A binder for signal peptidase I from Mesobacillus foraminis faces a mixed chemical problem. The site combines a helix bearing both greasy and charged side chains with strands and loops that offer hydrophobic patches and backbone groups. A nanobody must cover the greasy parts without burying polar atoms unpartnered.

Target sequence: MLFDQSTVELFKSTIQKDGYLILPSMGNSMFPLIQQGNLCRFVSCQAVEMKKGDVVLYYSKTGQIIAHRFVEMKFMNDTSYFYLKGDTNLGFDAPIKEHQIIGKLVSIQKGDRDVHSNGLALDLWGKLVIAIPALSGILRKYLNCKTHYQF

Starting nanobody: QVQLVESGGGLVQAGGSLRLSCAASGRTSNIYYMGWFRQAPGKEREFVAAIRWSSGSTYYADSVKGRFTISRDNAKNTVYLQMNSLKPEDTAVYYCAALDFVGFYDGSEFYAYWGQGTQVTVSS

Residues are numbered sequentially along each chain, without an antibody numbering scheme. All structures and binding effects here are computed and would need confirming by experiment. Each step alters the working design, the best nanobody so far, and is compared with it.

## Step 1: CDR1 and CDR3

Q: What happens when Y33W is paired with S108M?

A: The modelled interaction gets weaker, and the pair is dropped. Binder Tyr33 packs against target Leu10 and Phe11 and hydrogen-bonds to Thr14, while binder Ser108 only grazes the target. Tryptophan's bulk and missing hydroxyl may matter, but the variant cannot be placed reliably and either change could be responsible.

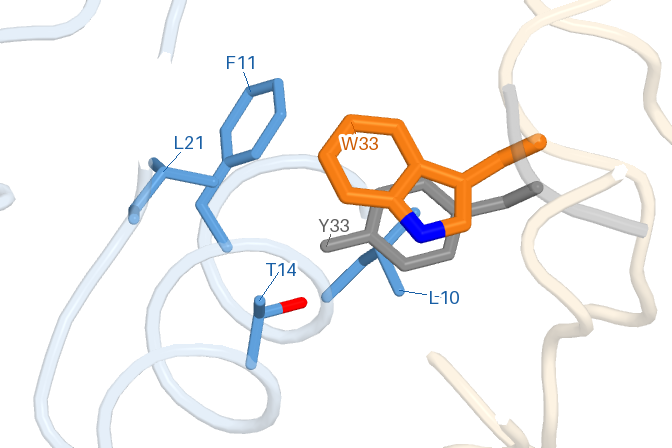
Y33W near Leu10, Phe11 and Thr14, with the old side chain gray, the new one orange and target residues blue. Throughout, dashed lines are the polar contacts of just the one model drawn; the text goes by what most predictions agree on, which may be fewer bonds.

## Step 2: An added hydroxyl

Q: What does F101Y do in CDR3?

A: The modelled interaction is essentially unchanged, so Phe101 stays. Phenylalanine rests on target Leu23 and Pro24; tyrosine rests on Pro24 and Met26 and hydrogen-bonds to the Pro24 backbone. Binder Tyr105 meanwhile loses target Gly27, so gains and losses may cancel.

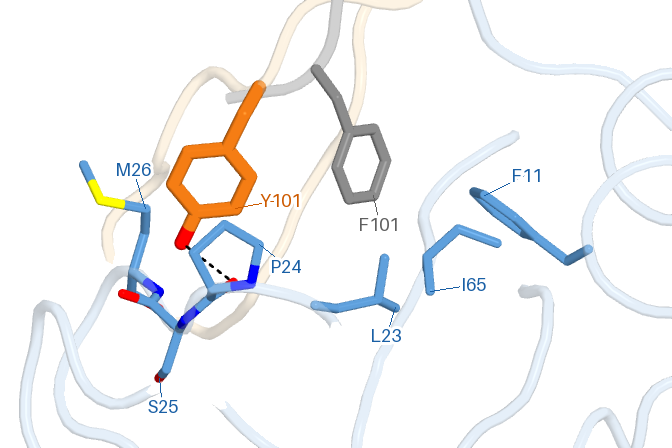
F101Y beside target Leu23, Pro24 and Met26.

## Step 3: Larger CDR3 side chains

Q: How do G103Y and A112I fare together?

A: The pair is computed to be favorable and joins the working design. Where alanine merely brushes the target's N-terminus, Ile112 packs on target Phe3 and Thr7. Tyr103 finds no steady partner, and binder residues 101, 102 and 107 lose contacts. The new hydrophobic packing is a plausible explanation, though neither change is tested alone.

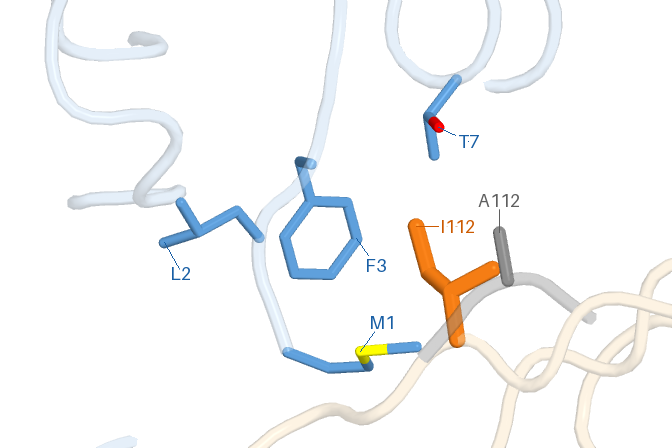
A112I with target Met1, Leu2, Phe3 and Thr7.

## Step 4: All three CDRs

Q: What follows from Y33D, R52L, Y59F and L99Y?

A: The modelled interaction gets much weaker, with no trustworthy pose, and the set is discarded. Binder Arg52 and Leu99 make only glancing contact beforehand, but CDR2's Tyr59 lies on target Thr14, Lys17 and Asp18, hydrogen-bonding to the last. Phenylalanine cannot make that bond, and Asp33 would put charge beside greasy target Leu10 and Phe11. Both are suspects.

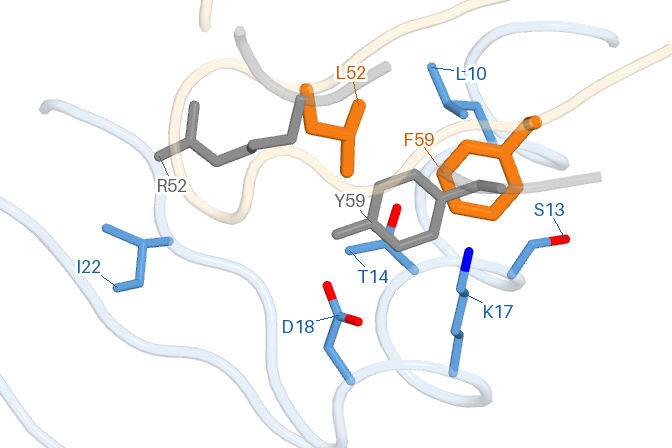
Y59F and R52L near target Thr14, Lys17, Asp18 and Ile22.

## Step 5: A proline in CDR3

Q: What is the effect of V102P?

A: It is computed to be strongly unfavorable and is not kept. Binder Val102 has no steady target contact, and the variant has no dependable pose, so contacts do not explain this. Proline restricts the backbone and removes an amide hydrogen, which may distort the loop.

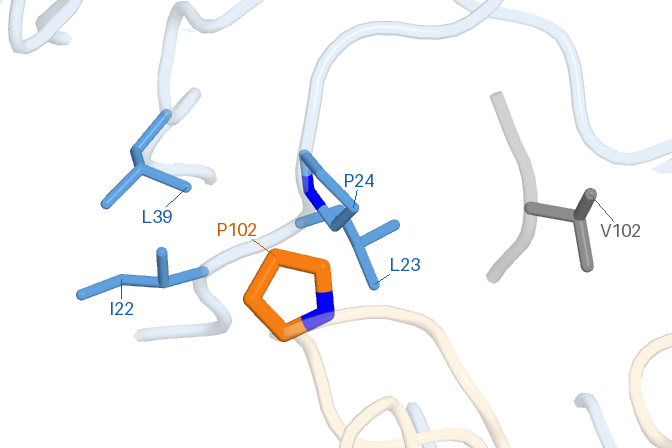
V102P, overlaid on the earlier design's pose, near target Ile22, Leu23 and Pro24.

## Step 6: CDR1 and CDR2

Q: How does the nanobody respond to Y33E with T58Y?

A: The modelled interaction becomes far weaker, and both are rejected. Glutamate replaces the ring covering target Leu10 and Phe11 with a charge that is costly to bury. Binder Thr58 has a backbone hydrogen bond with target Lys17, which tyrosine could in principle keep. Without a reliable pose, the cause remains uncertain.

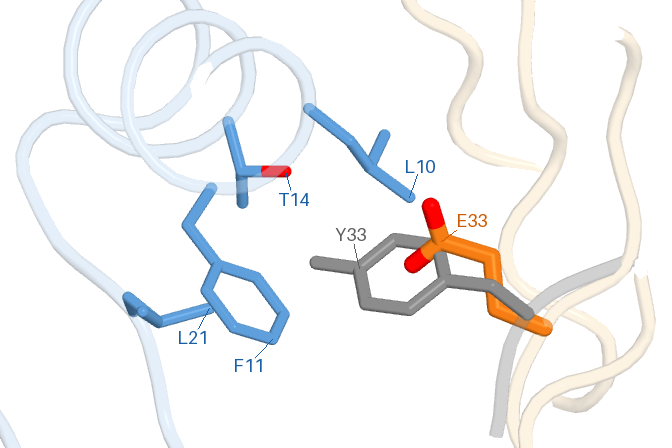
Y33E, overlaid on the earlier design's pose, near target Leu10, Phe11 and Thr14.

## Step 7: Small polar side chains

Q: What comes of Y59N and D106S?

A: Together they are computed to be highly unfavorable, so the working design stands. Binder Asp106 only skims target Gly27 and Asn28, whereas Tyr59 spans target Thr14 to Asp18. Asparagine is probably too short for that job, although the variant's placement is too uncertain to tell.

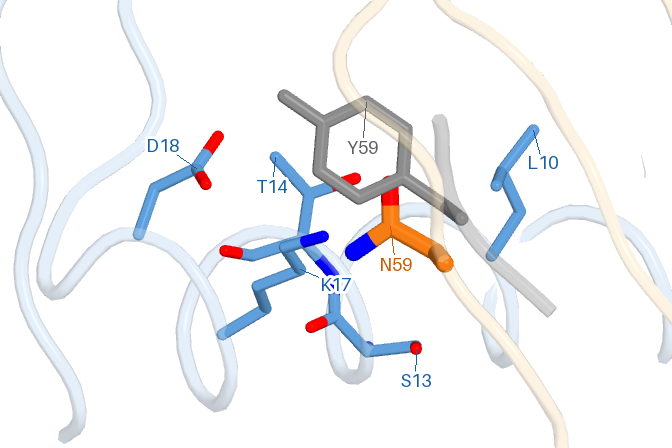
Y59N facing target Thr14, Lys17 and Asp18.

## Step 8: Across CDR3

Q: Where do L99R, Y103H, G107R and I112T lead?

A: The modelled interaction weakens greatly, no convincing pose emerges, and none is retained. Binder residues 99, 103 and 107 have little or no steady contact beforehand. Threonine would offer target Phe3 less hydrophobic surface than Ile112 does, and two new arginines need room and polar partners.

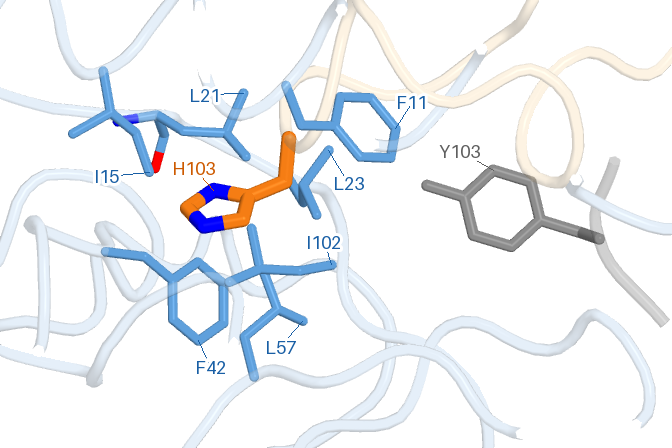
Y103H, overlaid on the earlier design's pose, near target Phe11, Leu21 and Leu23.

## Step 9: Arginine at 99

Q: What does L99R do by itself?

A: Alone it is computed to be strongly unfavorable, so Leu99 remains. Leucine lightly touches target Thr7 and Leu10, and the arginine variant cannot be placed with confidence. A long, charged side chain probably fits this largely hydrophobic spot poorly, which could be enough to explain step 8.

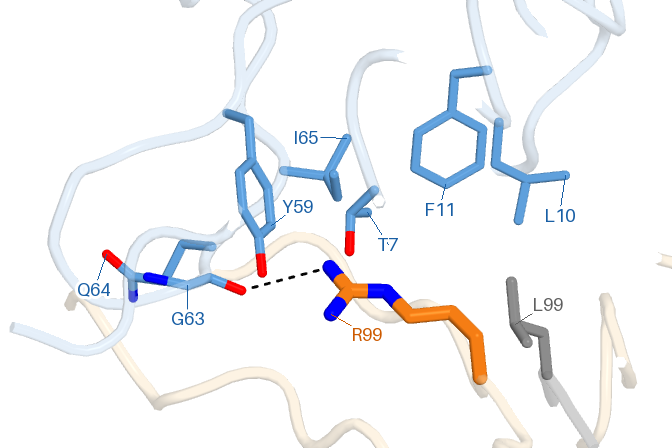
L99R near target Thr7, Leu10 and Phe11.

## Step 10: CDR1 and late CDR3

Q: What about Y32I, S108K, E109R and F110L?

A: The modelled interaction gets much stronger, and all four enter the working design. Ile32 packs on target Pro24, which tyrosine only grazes. Lys108 also meets Pro24, trading serine's hydrogen bond to the target Ser25 backbone for a backbone-to-backbone bond with Gly27. Leu110 keeps target Phe3 and Leu23 but exchanges Phe11 and Pro24 for Met26 and Ile65. Neither residue at 109 makes steady contact.

Elsewhere, binder Phe37 and Arg45 gain packing on the target helix, and Arg52 hydrogen-bonds to the target Ile22 backbone. The whole interface seems to resettle, so no single change earns the credit.

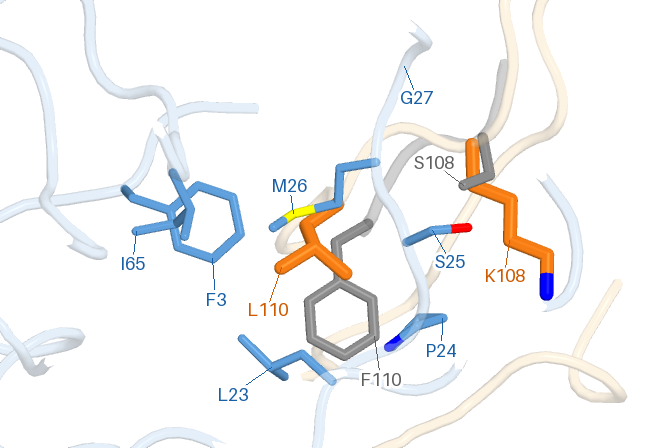
F110L and S108K among target Phe3, Leu23, Pro24, Met26, Gly27 and Ile65.

## Step 11: Valine at 99

Q: How does L99V compare?

A: This change is computed to be favorable and is carried forward. Leucine by now packs on target Phe3 and Phe11, while valine meets only Phe3. Binder Ile112 gains packing on target Thr7, but framework residues 37, 45 and 47 each lose a contact. The contacts do not readily explain the gain; a compact hydrophobic residue may simply fit better.

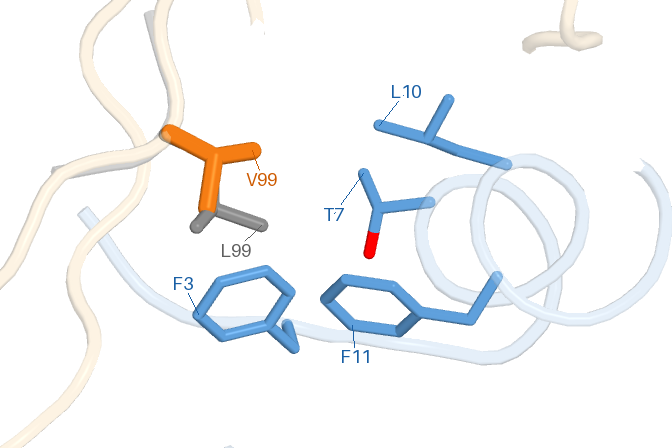
L99V beside target Phe3, Thr7, Leu10 and Phe11.

## Step 12: CDR2 and CDR3

Q: What results from Y59T with I112W?

A: A far weaker modelled interaction follows, with no credible pose, and both are set aside. Binder Tyr59 covers target Ser13, Thr14, Lys17 and Asp18. Binder Ile112 nestles against target Met1, Leu2, Phe3 and Thr7, with a backbone bond to Met1. Threonine may be too short and tryptophan too bulky.

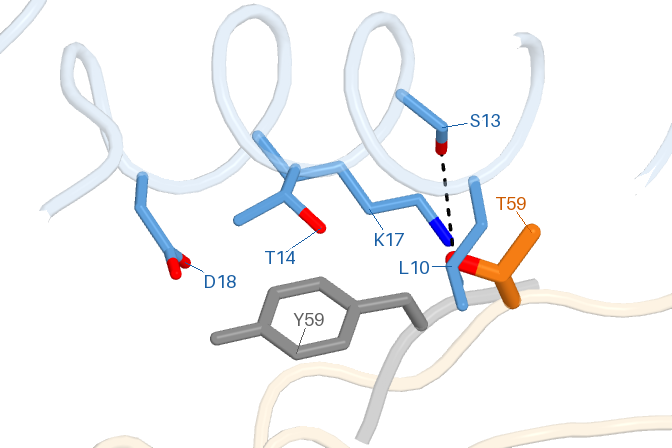
Y59T facing target Ser13, Thr14, Lys17 and Asp18.

## Step 13: Aromatics in CDR3

Q: What happens when F101Y accompanies D106F?

A: The modelled interaction gets weaker, so neither stays. Tyr101 packs on target Pro24 and Ser25 and hydrogen-bonds to the Ser25 backbone, more than phenylalanine manages here. But Phe106 loses aspartate's backbone-to-backbone bond with target Asn28, and binder Lys108 leaves Pro24. F101Y was neutral in an earlier design, so suspicion leans toward D106F.

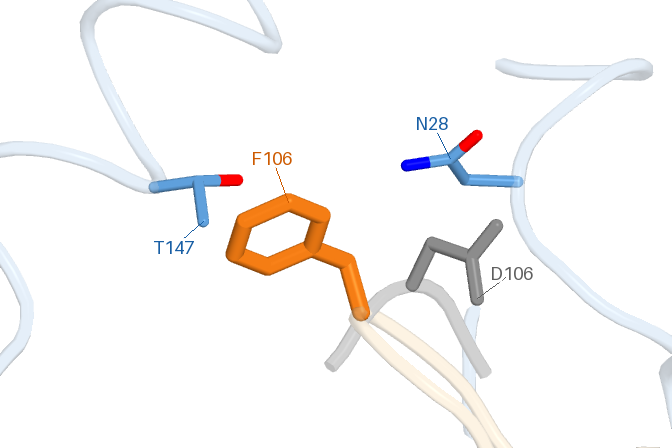
D106F near target Asn28 and Thr147.

## Step 14: Scattered positions

Q: How do Y33Q, T58Y, G107S and Y113V turn out?

A: The set is computed to be very unfavorable and is abandoned. Glutamine is uncharged but lacks a ring to cover target Leu10 and Phe11. The other changes disturb binder Thr58's surroundings at target Lys17, Gly107 near target Gly27 and Gln36, and Tyr113 on target Met1. With the pose unresolved, blame cannot be assigned.

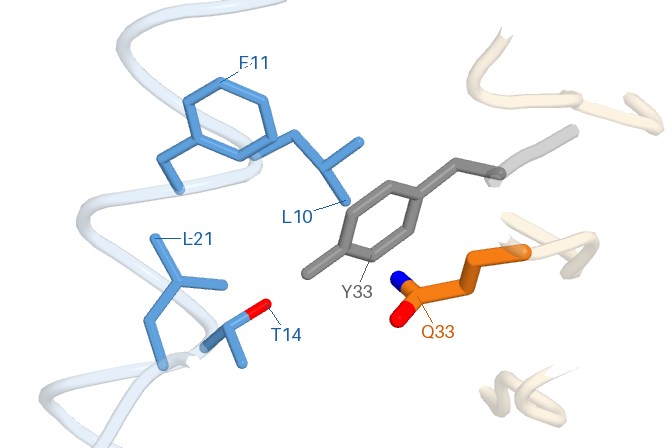
Y33Q near target Leu10, Phe11 and Thr14.

## Step 15: The end of CDR3

Q: What does Y113Q bring?

A: The modelled interaction holds about level, and Tyr113 is retained. Tyrosine packs on target Met1, whereas glutamine makes no steady contact, suggesting that this packing contributes little.

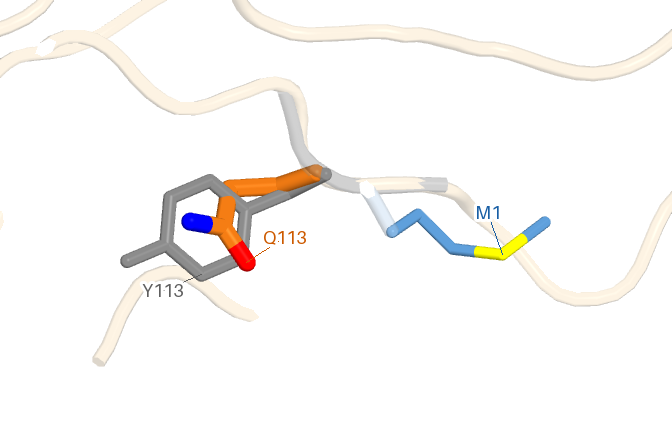
Y113Q beside target Met1.

## Step 16: Serine at 108

Q: What is the effect of the reversion K108S?

A: It is computed to be roughly neutral, so Lys108 stays. Serine gives up packing on target Pro24 but keeps the backbone bond with Gly27, while other contacts come and go. The lysine side chain therefore seems dispensable.

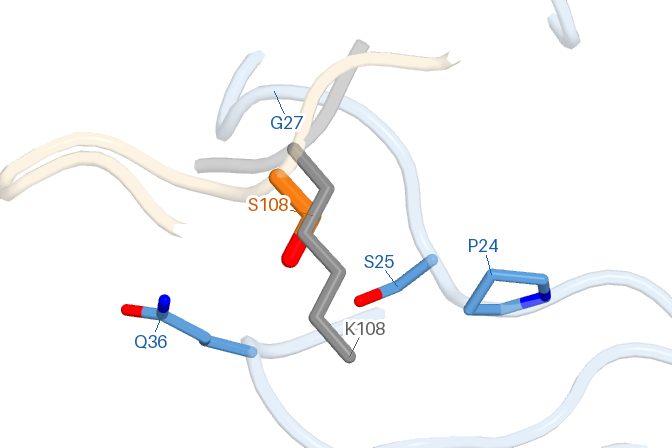
K108S near target Pro24, Ser25 and Gly27.

## What this target wants

The best design comes from step 11 and carries Y32I, L99V, G103Y, S108K, E109R, F110L and A112I. Its modelled interaction is much stronger than the starting nanobody's, and its interface is confidently predicted.

Final nanobody: QVQLVESGGGLVQAGGSLRLSCAASGRTSNIIYMGWFRQAPGKEREFVAAIRWSSGSTYYADSVKGRFTISRDNAKNTVYLQMNSLKPEDTAVYYCAAVDFVYFYDGKRLYIYWGQGTQVTVSS

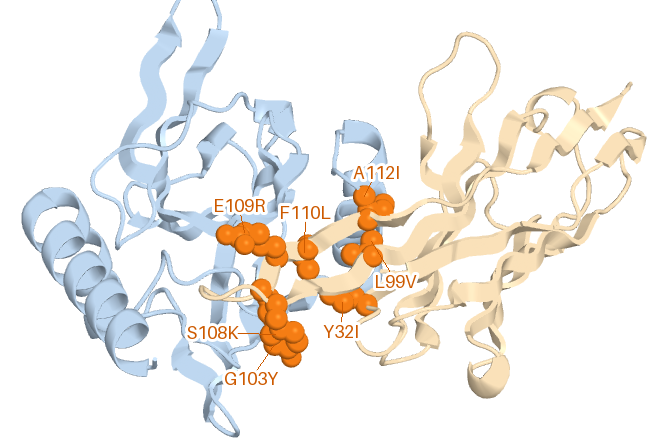
The final complex, with the target pale blue, the binder pale orange and side chains that differ from the start as orange spheres.

Along the target helix, the predictions favor tyrosines at binder positions 33 and 59, each combining ring packing with a hydrogen bond, to target Thr14 and Asp18 respectively. Every variant replacing either fares worse, though always with other changes present. Framework Phe37 and Phe47 add packing, and Arg45 forms a salt bridge with target Asp4.

Around target Phe3, the predictions favor aliphatic side chains of modest size: binder Val99, Leu110 and Ile112. Binder Ile32 covers target Pro24, and backbone bonds from binder 106 and 108 engage target Asn28 and Gly27. Binder positions 108 and 113 appear tolerant, and added hydrogen bonds at 101 bring no computed gain.

The clearest things to avoid are arginine at binder 99 and proline at 102, each strongly unfavorable alone in the calculations. Less certainly, the predictions warn against charge at 33 and bulky aromatics at 106 or 112.